Target, a Coat F domain-containing protein from Sulfobacillus (possibly a single domain of it): MGGPDEFERLVWRYQLALDRFNQADSDHFDQVNQELSQTLDALNQYIIQCKRQLGFPVHSTTHPQVARVS

Starting design, an antibody Fv: VH: EVQLVESGGGLVKPGGSLRLSCAASGFTFSSAYMHWVRQTPEKRLEWVATIDNNGGNTYFPDSVKGRFTISRDNAKNSLYLQMNSLRAEDTAVYYCARSDVSSSPSATDALDVWGQGTTVTVSS VL: DIVMTQTPLSLSVTPGQPASISCKSSQRLENSRGKAYLNWYLQKPGQSPQLLIYYIKFRDSGVPDRFSGSGSGTDFTLKISRVEAEDVGVYYCMQEQHSPLTFGGGTKVEIK

Structure prediction before any mutation:
């Protein structure tokens, strides 16, 4: 699973989704919020993988979290 | 293994209607956004329609809005394009394509899988 | 609508030599952080388009590292460091930044 290019890709994906979320009108807000949540989940999964590869503990109760933005 | 197969193309007169189908396999269809893209005889690629993963939102360019409808049946892994009031300029090869917008580590948000296309000819 | 203009319309390249394809958008695609939904596709003879590059510079799985993308603002470039016979086809850029989604007109690459 990914190297430095993978982390950069996931950050780019998140930042692009965040830009769409910030530009969304009220008619598309729920959809772009869901898309942003998916990108955060992907980034969090990568962070968990990196912790495992480096031998750091990974807690089993970690859940993807999406900050409420309104 | 990931595969999209279009069908339903053919010859139709201006003003007519045609329904295209796309059968998906090898991936979780209900997690993907689905799209129709057409390629004109001049080899230009034109986006035609998008439907989100649960069918709740659909998107069209002005050139086909009101004439074309996109739908999906997630239980059958199938995507459809209903084309009404067809015009000569709708003549093209129609591709279905997917984009993976999920939390999967392989998601690209781009049109990363395309079918082989089905040809629609609108001619009097 | 965002117009995507590709140059050149065609390239004839000696095998092993580099190739460069330009894509210009009619308005700025990048967000304030320098990122855009700007993709590149290859359509080989008799095939459907296939994804090469997304988010300006990231290669899709299985795409050789001789393909690279770059650009900013309105100007984007696909480079092939050493063209091979299997690289023959028509290359398209595409933007997903703004609706409607739009493609460039294509650049045909052939071996000399």
């Amino acid at each position: 699973m990914g190297g430095p290019d993978e982390f950069e890709r996931l950050v780019w994906r998140y930042q692009l989704a965040l830009d769409r979320f910030n530009q969304a009108d009220s008619d598309h807000f729920d959809q772009v919020n869901q898309e942003l949540s998916q990108t955060l989940d992907a980034l969090n999964q990568y962070i968990i993988q990196c912790k495992r590869q480096l031998g750091f503990p990974v807690h089993s109760t970690t859940h993807p979290q999406v900050a409420r933005v309104s | 293994e990931v595969q999209l197969v279009e069908s339903g193309g053919g010859l139709v007169k201006p003003g007519g209607s045609l329904r295209l189908s796309c059968a998906a396999s090898g991936f979780t269809f209900s997690s993907a956004y689905m799209h129709w893209v057409r390629q004109t005889p001049e080899k230009r690629l034109e986006w035609v329609a998008t439907i989100d993963n649960n069918g709740g939102n659909t998107y069209f360019p002005d050139s086909v809005k009101g004439r074309f409808t996109i739908s999906r049946d997630n239980a059958k892994n199938s995507l459809y394009l209903q084309m009404n009031s067809l015009r000569a300029e709708d003549t093209a090869v129609y591709y279905c394509a997917r984009s993976d917008v999920s939390s999967s580590p392989s998601a690209t948000d781009a049109l990363d899988v395309w079918g082989q296309g089905t040809t629609v000819t609108v001619s009097s | 609508d965002i117009v995507m203009t590709q140059t050149p319309l065609s390239l004839s390249v000696t095998p092993g030599q580099p190739a460069s394809i330009s894509c210009k958008s009619s308005q700025r695609l990048e967000n304030s952080r320098g990122k855009a939904y700007l993709n590149w596709y290859l359509q080989k003879p008799g095939q459907s388009p296939q994804l090469l590059i997304y988010y300006i510079k990231f290669r899709d799985s299985g795409v050789p590292d001789r393909f690279s993308g770059s650009g900013s603002g309105t100007d984007f470039t696909l480079k092939i460091s050493r063209v091979e016979a299997e690289d023959v086809g028509v290359y398209y850029c595409m933007q997903e930044q703004h609706s409607p989604l739009t493609f460039g007109g294509g650049t045909k690459v052939e071996i000399k």

The site was mostly helical. The light chain covered target Trp12 and Leu16 and the polar residues around them, Glu8, Arg9, Gln15, Asp19 and Arg20. Heavy-chain CDR-H3 lay against target Arg9, Arg13, Gln38 and Asp41, while CDR-H1 and CDR-H2 reached His28, Gln31 and Glu35. Residues were numbered sequentially along each chain, not by an antibody scheme.

All structures and binding effects here were computed, and none was measured. Each variant was built on and compared with the reference, the best design up to that point.

Light-chain R33L, in CDR-L1, scored about level with the starting design, which remained the reference. Arginine had rested against target Gln15, and leucine did the same. In this pose, an aliphatic side chain seemed able to supply that contact without a charge.

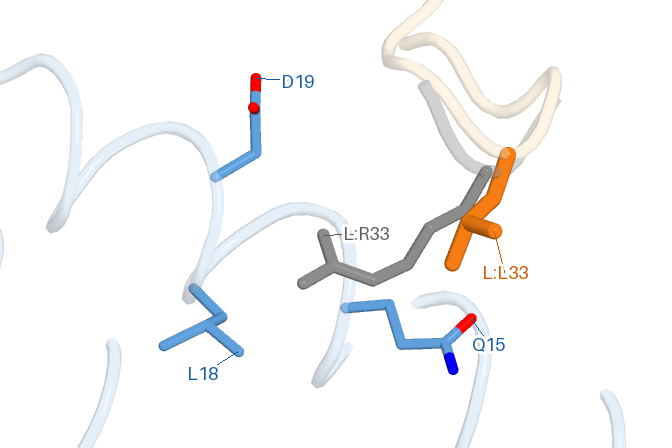
Light-chain R33L near target Gln15, Leu18 and Asp19, with the old side chain in gray, the new one in orange and target residues in blue. These views use one predicted model apiece and draw its polar contacts as dashes; the text follows the consensus of the predictions, so the two can differ.

The light-chain pair N31L and A36Q scored far below the reference. Asn31 had packed against target Asp19, and Ala36 had only grazed target Leu16. The variant could not be placed reliably on the target. Leucine beside a carboxylate or extra bulk at position 36 could have been responsible, but the two were not separated.

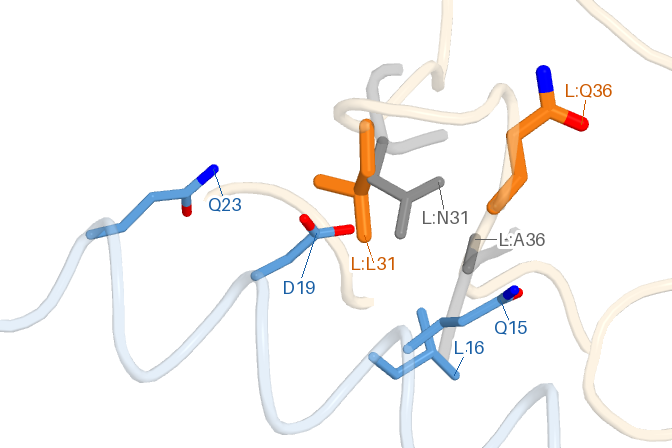
Light-chain N31L and A36Q with target Gln15, Leu16, Asp19 and Gln23.

With light-chain Y37R, the design scored on a par with the reference, and the substitution was not kept. Tyrosine had lain against target Leu16 and Arg20 and hydrogen-bonded to the backbone of Ala17. Arginine preserved the packing and bonded to the Leu16 backbone instead, but brought a positive charge close to Arg20. New contacts elsewhere, including a hydrogen bond from light-chain Tyr54 to target Arg9, may have offset that repulsion.

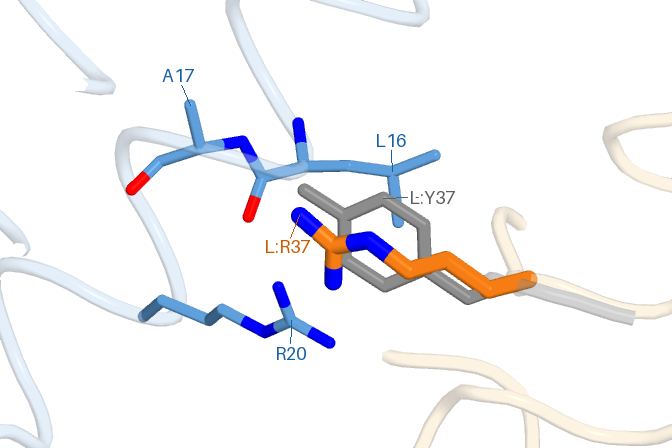
Light-chain Y37R beside target Leu16, Ala17 and Arg20.

Heavy-chain S104I and P105V, made together in CDR-H3, scored far below the reference. Ser104 had scarcely reached target Arg13, whereas the Pro105 backbone had hydrogen-bonded to target Arg9. No dependable pose emerged. Adding two branched side chains while removing the proline ring may have reshaped a loop that made many of its contacts through its backbone.

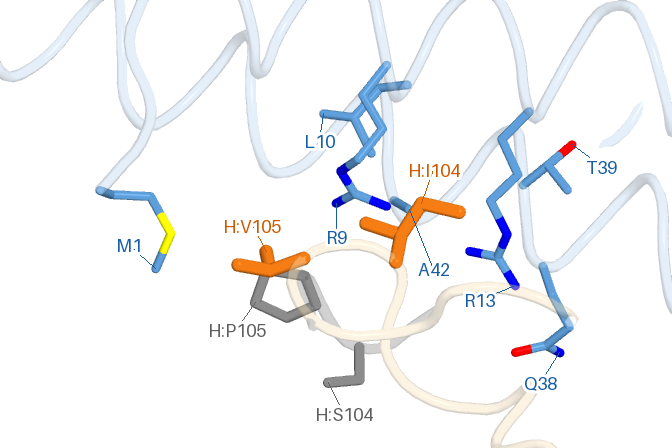
Heavy-chain S104I and P105V laid onto the earlier design's pose, near target Arg9, Leu10, Arg13, Gln38 and Ala42.

Light-chain K35Q scored far above the reference and replaced it. Lysine had packed against target Trp12, Gln15 and Leu16, with a hydrogen bond to Gln15. Glutamine kept that bond and the packing on Trp12 and Leu16. Nearby, light-chain Arg33 gained a salt bridge to target Asp19 as light-chain Asn31 stopped packing there, and farther away heavy-chain Ser103 gained hydrogen bonds to target Gln45. A neutral amide probably suited the hydrophobic patch better than a charged amine, though the shifts elsewhere may also have contributed.

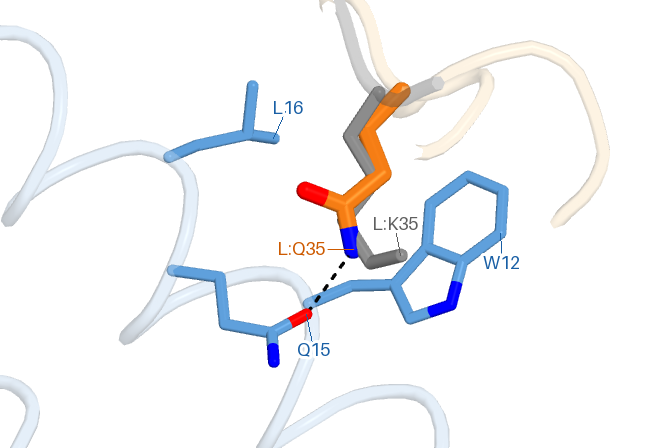
Light-chain K35Q with target Trp12, Gln15 and Leu16.

The heavy-chain A107E variant scored below this new reference. Both residues bonded to target Arg9 through the backbone, and glutamate found no salt bridge despite the nearby arginines. Heavy-chain Val101 lost its backbone hydrogen bond to target Arg13, suggesting a shift in CDR-H3 that added contacts from heavy-chain Tyr59 and Pro105 did not repay.

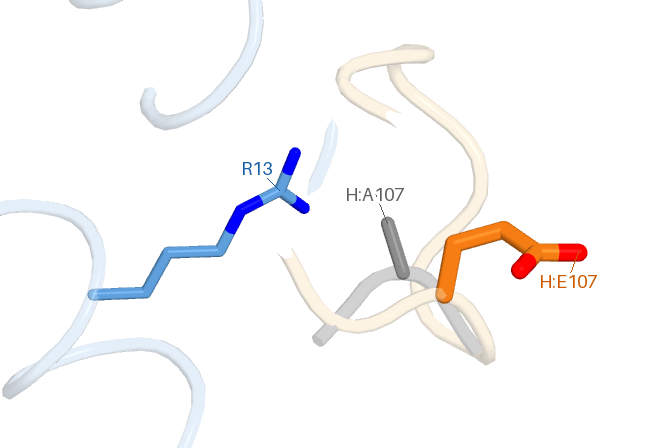
Heavy-chain A107E near target Arg13.

Heavy-chain P105R scored far below the reference. The backbone hydrogen bond from this position to target Arg9 disappeared, leaving only a glancing contact. The backbone bond to target Arg13 moved from heavy-chain Ser102 to Ser103, which let go of target Gln38. Proline had probably held the loop in register, a reading also consistent with the earlier variant containing P105V.

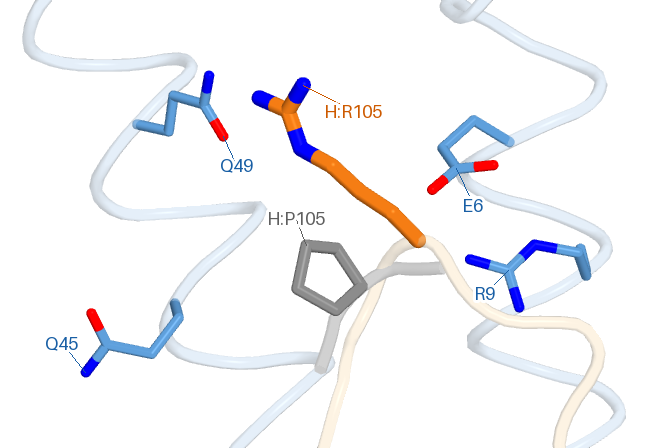
Heavy-chain P105R with target Glu6, Arg9, Gln45 and Gln49.

Removing a side chain with light-chain N31G gave a variant that scored below the reference. Asn31 had hydrogen-bonded to target Asp19, which glycine hardly reached. The backbone of light-chain Ser32 picked up a bond to Asp19, but the salt bridge from light-chain Arg33 was lost, as was the packing of light-chain Tyr55 on target Trp12. The asparagine appeared to help organize CDR-L1 around the carboxylate.

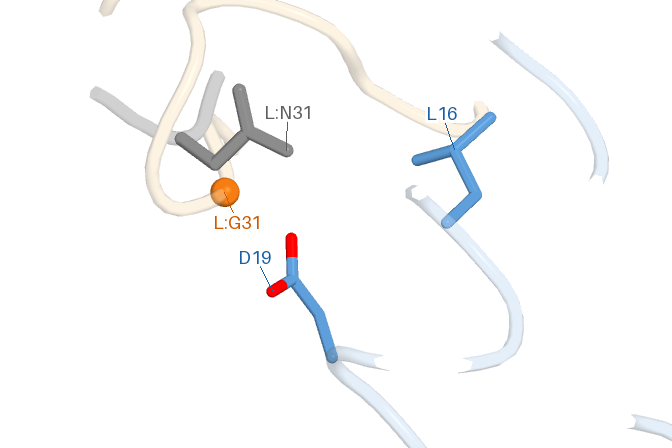
Light-chain N31G near target Leu16 and Asp19.

Light-chain Q35P scored far below the reference. Where glutamine had contacted target Trp12, Gln15 and Leu16, the proline variant yielded no trustworthy pose. Proline has no side-chain group for the hydrogen bond to Gln15, and its ring may also have distorted the loop.

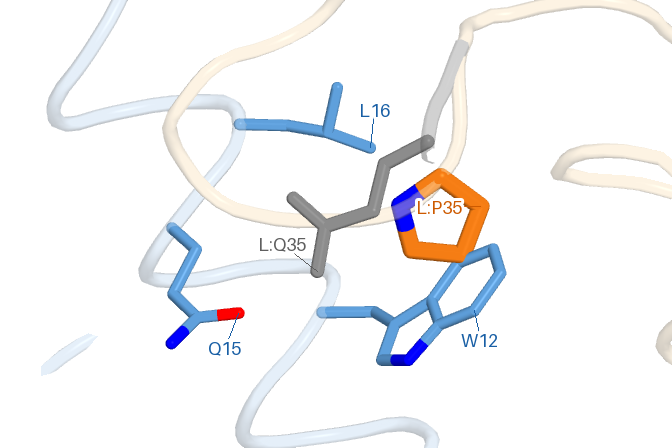
Light-chain Q35P laid onto the earlier design's pose, with target Trp12, Gln15 and Leu16.

At the same position, light-chain Q35N scored far below the reference. Asparagine still packed against target Trp12 and Leu16 and bonded to Gln15, so its own contacts did not explain the drop. Light-chain Tyr55 lost its packing on Trp12, a hint that the shorter amide may have required its surroundings to move.

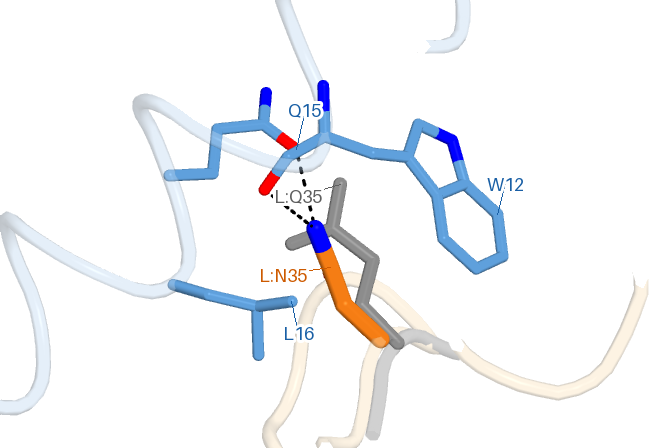
Light-chain Q35N beside target Trp12, Gln15 and Leu16.

In CDR-L2, light-chain F58L scored far below the reference. The phenylalanine ring had spanned target Glu8, Arg9 and Trp12, and with leucine the placement of the Fv became uncertain. A smaller, branched side chain presumably could not replace a flat aromatic surface against the indole and the long charged side chains.

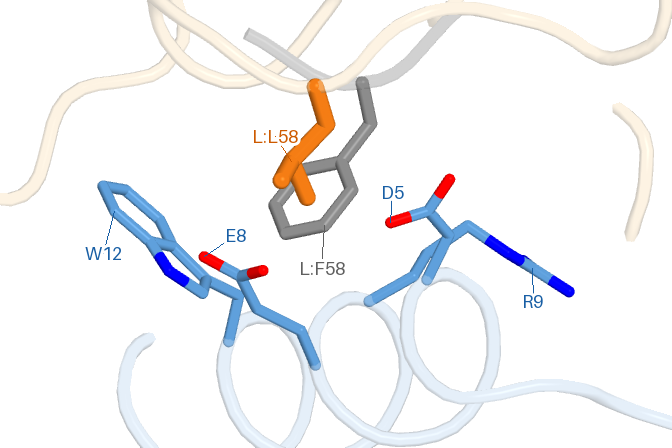
Light-chain F58L with target Asp5, Glu8, Arg9 and Trp12.

The light-chain Q35H variant scored below the reference. Histidine retained glutamine's contacts with target Trp12, Gln15 and Leu16 and added packing on Gln15, so no missing contact accounted for the result. A rigid ring may have fitted the spot less comfortably than a flexible amide.

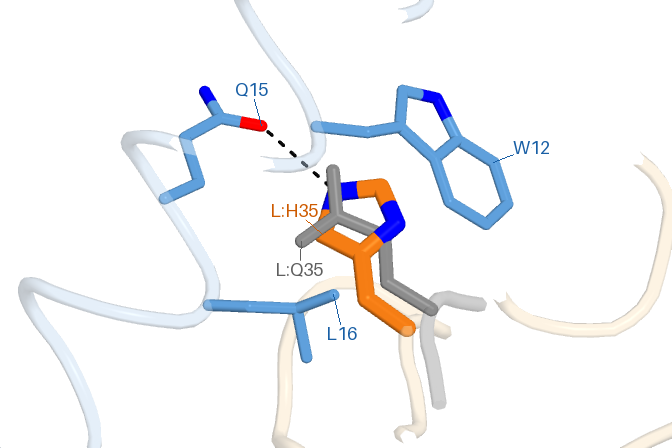
Light-chain Q35H near target Trp12, Gln15 and Leu16.

Heavy-chain D52N combined with light-chain E30T scored above the reference, and both were carried forward. Asp52 had rested against target Gln31, whereas Asn52 hydrogen-bonded to it. Heavy-chain Asn57 and Tyr59 also gained contacts with Gln31, while light-chain Tyr54 lost a hydrogen bond to target Arg9. Light-chain position 30 made no lasting target contact before or after. The network around Gln31 was a plausible cause, but each substitution also removed a negative charge, and neither was tested alone.

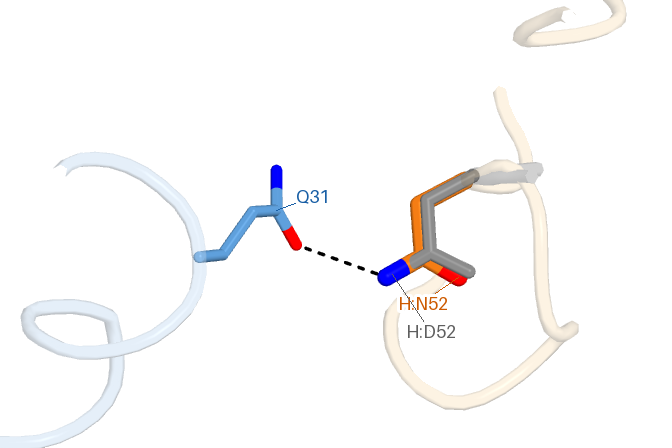
Heavy-chain D52N beside target Gln31.

Light-chain N31K with Y37I scored far below the updated reference. Asn31 had bonded to target Asp19, and Tyr37 had covered target Leu16 and Arg20. The variant had no reliable pose, so there was no evidence that lysine paired with Asp19. Losing either the small amide or the reach of tyrosine could have caused the drop.

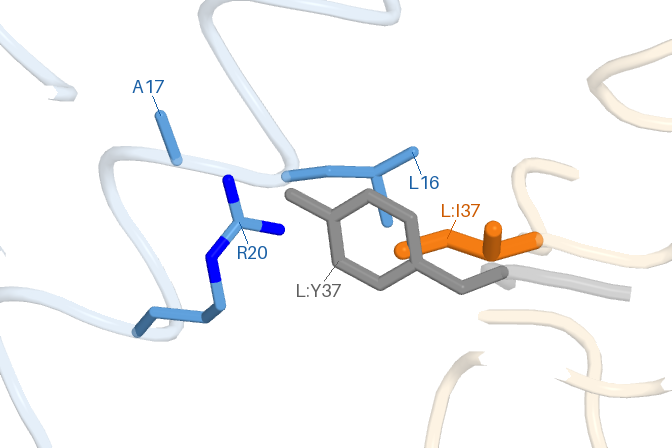
Light-chain Y37I with target Leu16, Ala17 and Arg20.

Heavy-chain Y33N, in CDR-H1, scored above the reference and was kept. Tyrosine had packed against and hydrogen-bonded to both target Gln31 and Glu35, and asparagine retained only the bond to Glu35. Elsewhere in the heavy chain, Asn57 traded packing on target Gln31 for a bond to the Asp27 backbone, Val101 met target Glu35, and Ser103 met target Ala42. The smaller residue may have let these loops settle more favorably, although heavy-chain Val101 lost its bond to target Arg13 and light-chain Tyr55 its packing on target Arg9.

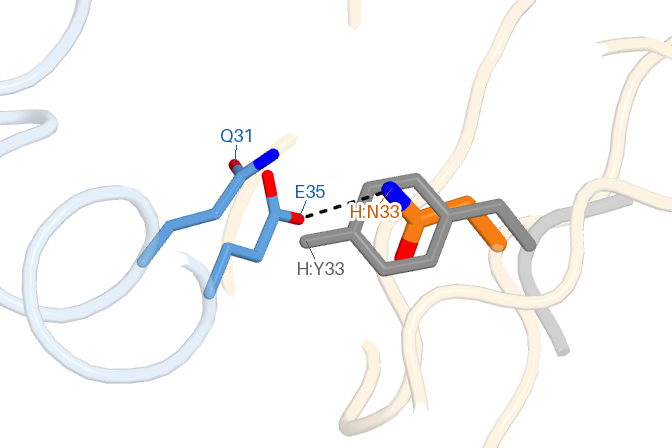
Heavy-chain Y33N near target Gln31 and Glu35.

The best design overall carried heavy-chain Y33N and D52N with light-chain E30T and K35Q. It scored far above the starting design, and its interface was predicted with confidence.

Final design: VH: EVQLVESGGGLVKPGGSLRLSCAASGFTFSSANMHWVRQTPEKRLEWVATINNNGGNTYFPDSVKGRFTISRDNAKNSLYLQMNSLRAEDTAVYYCARSDVSSSPSATDALDVWGQGTTVTVSS VL: DIVMTQTPLSLSVTPGQPASISCKSSQRLTNSRGQAYLNWYLQKPGQSPQLLIYYIKFRDSGVPDRFSGSGSGTDFTLKISRVEAEDVGVYYCMQEQHSPLTFGGGTKVEIK

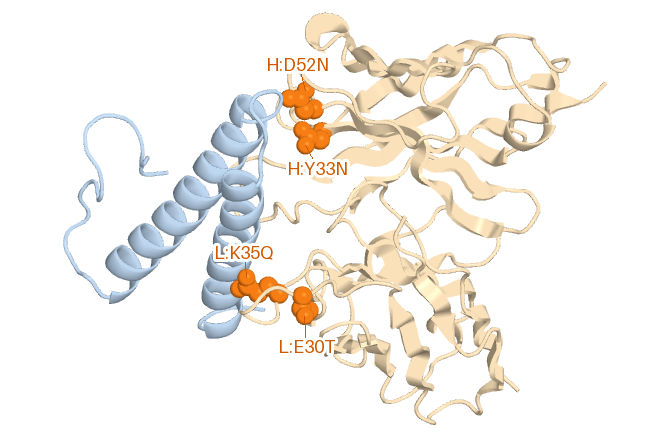
The whole final complex, with the target in pale blue, the binder in pale orange and the side chains that differ from the start as orange spheres.

Taken together, the predictions favored covering target Trp12 and Leu16 with aromatic and neutral polar side chains. Light-chain Phe58 was strongly preferred to leucine, and glutamine at light-chain 35 outscored lysine, asparagine, histidine and proline. Light-chain Tyr55 and Lys57, never varied, completed that patch, the latter pairing with target Glu8. Beside target Asp19, the preferred residue was a hydrogen-bonding asparagine at light-chain 31. Light-chain 37 accepted tyrosine or arginine, both long enough to lie along target Leu16 and Arg20. Light-chain 33 tolerated leucine, but that was tested before its arginine formed the salt bridge to Asp19.

In the heavy chain, the predictions favored keeping Pro105 and Ala107, with the CDR-H3 backbone bonded to target Arg9, Arg13, Gln38 and Gln45 and heavy-chain Asp109 paired with Arg13. Near target Glu35 and Gln31 they favored small amides at heavy-chain 33 and, less certainly, 52, whose asparagine packed against Gln31 in the final model. The changes to avoid for predicted binding were replacing the CDR-H3 proline, putting glutamate at heavy-chain 107, removing the ring at light-chain 58, and giving up light-chain Asn31 or Gln35, even when a replacement appeared to make the same contacts.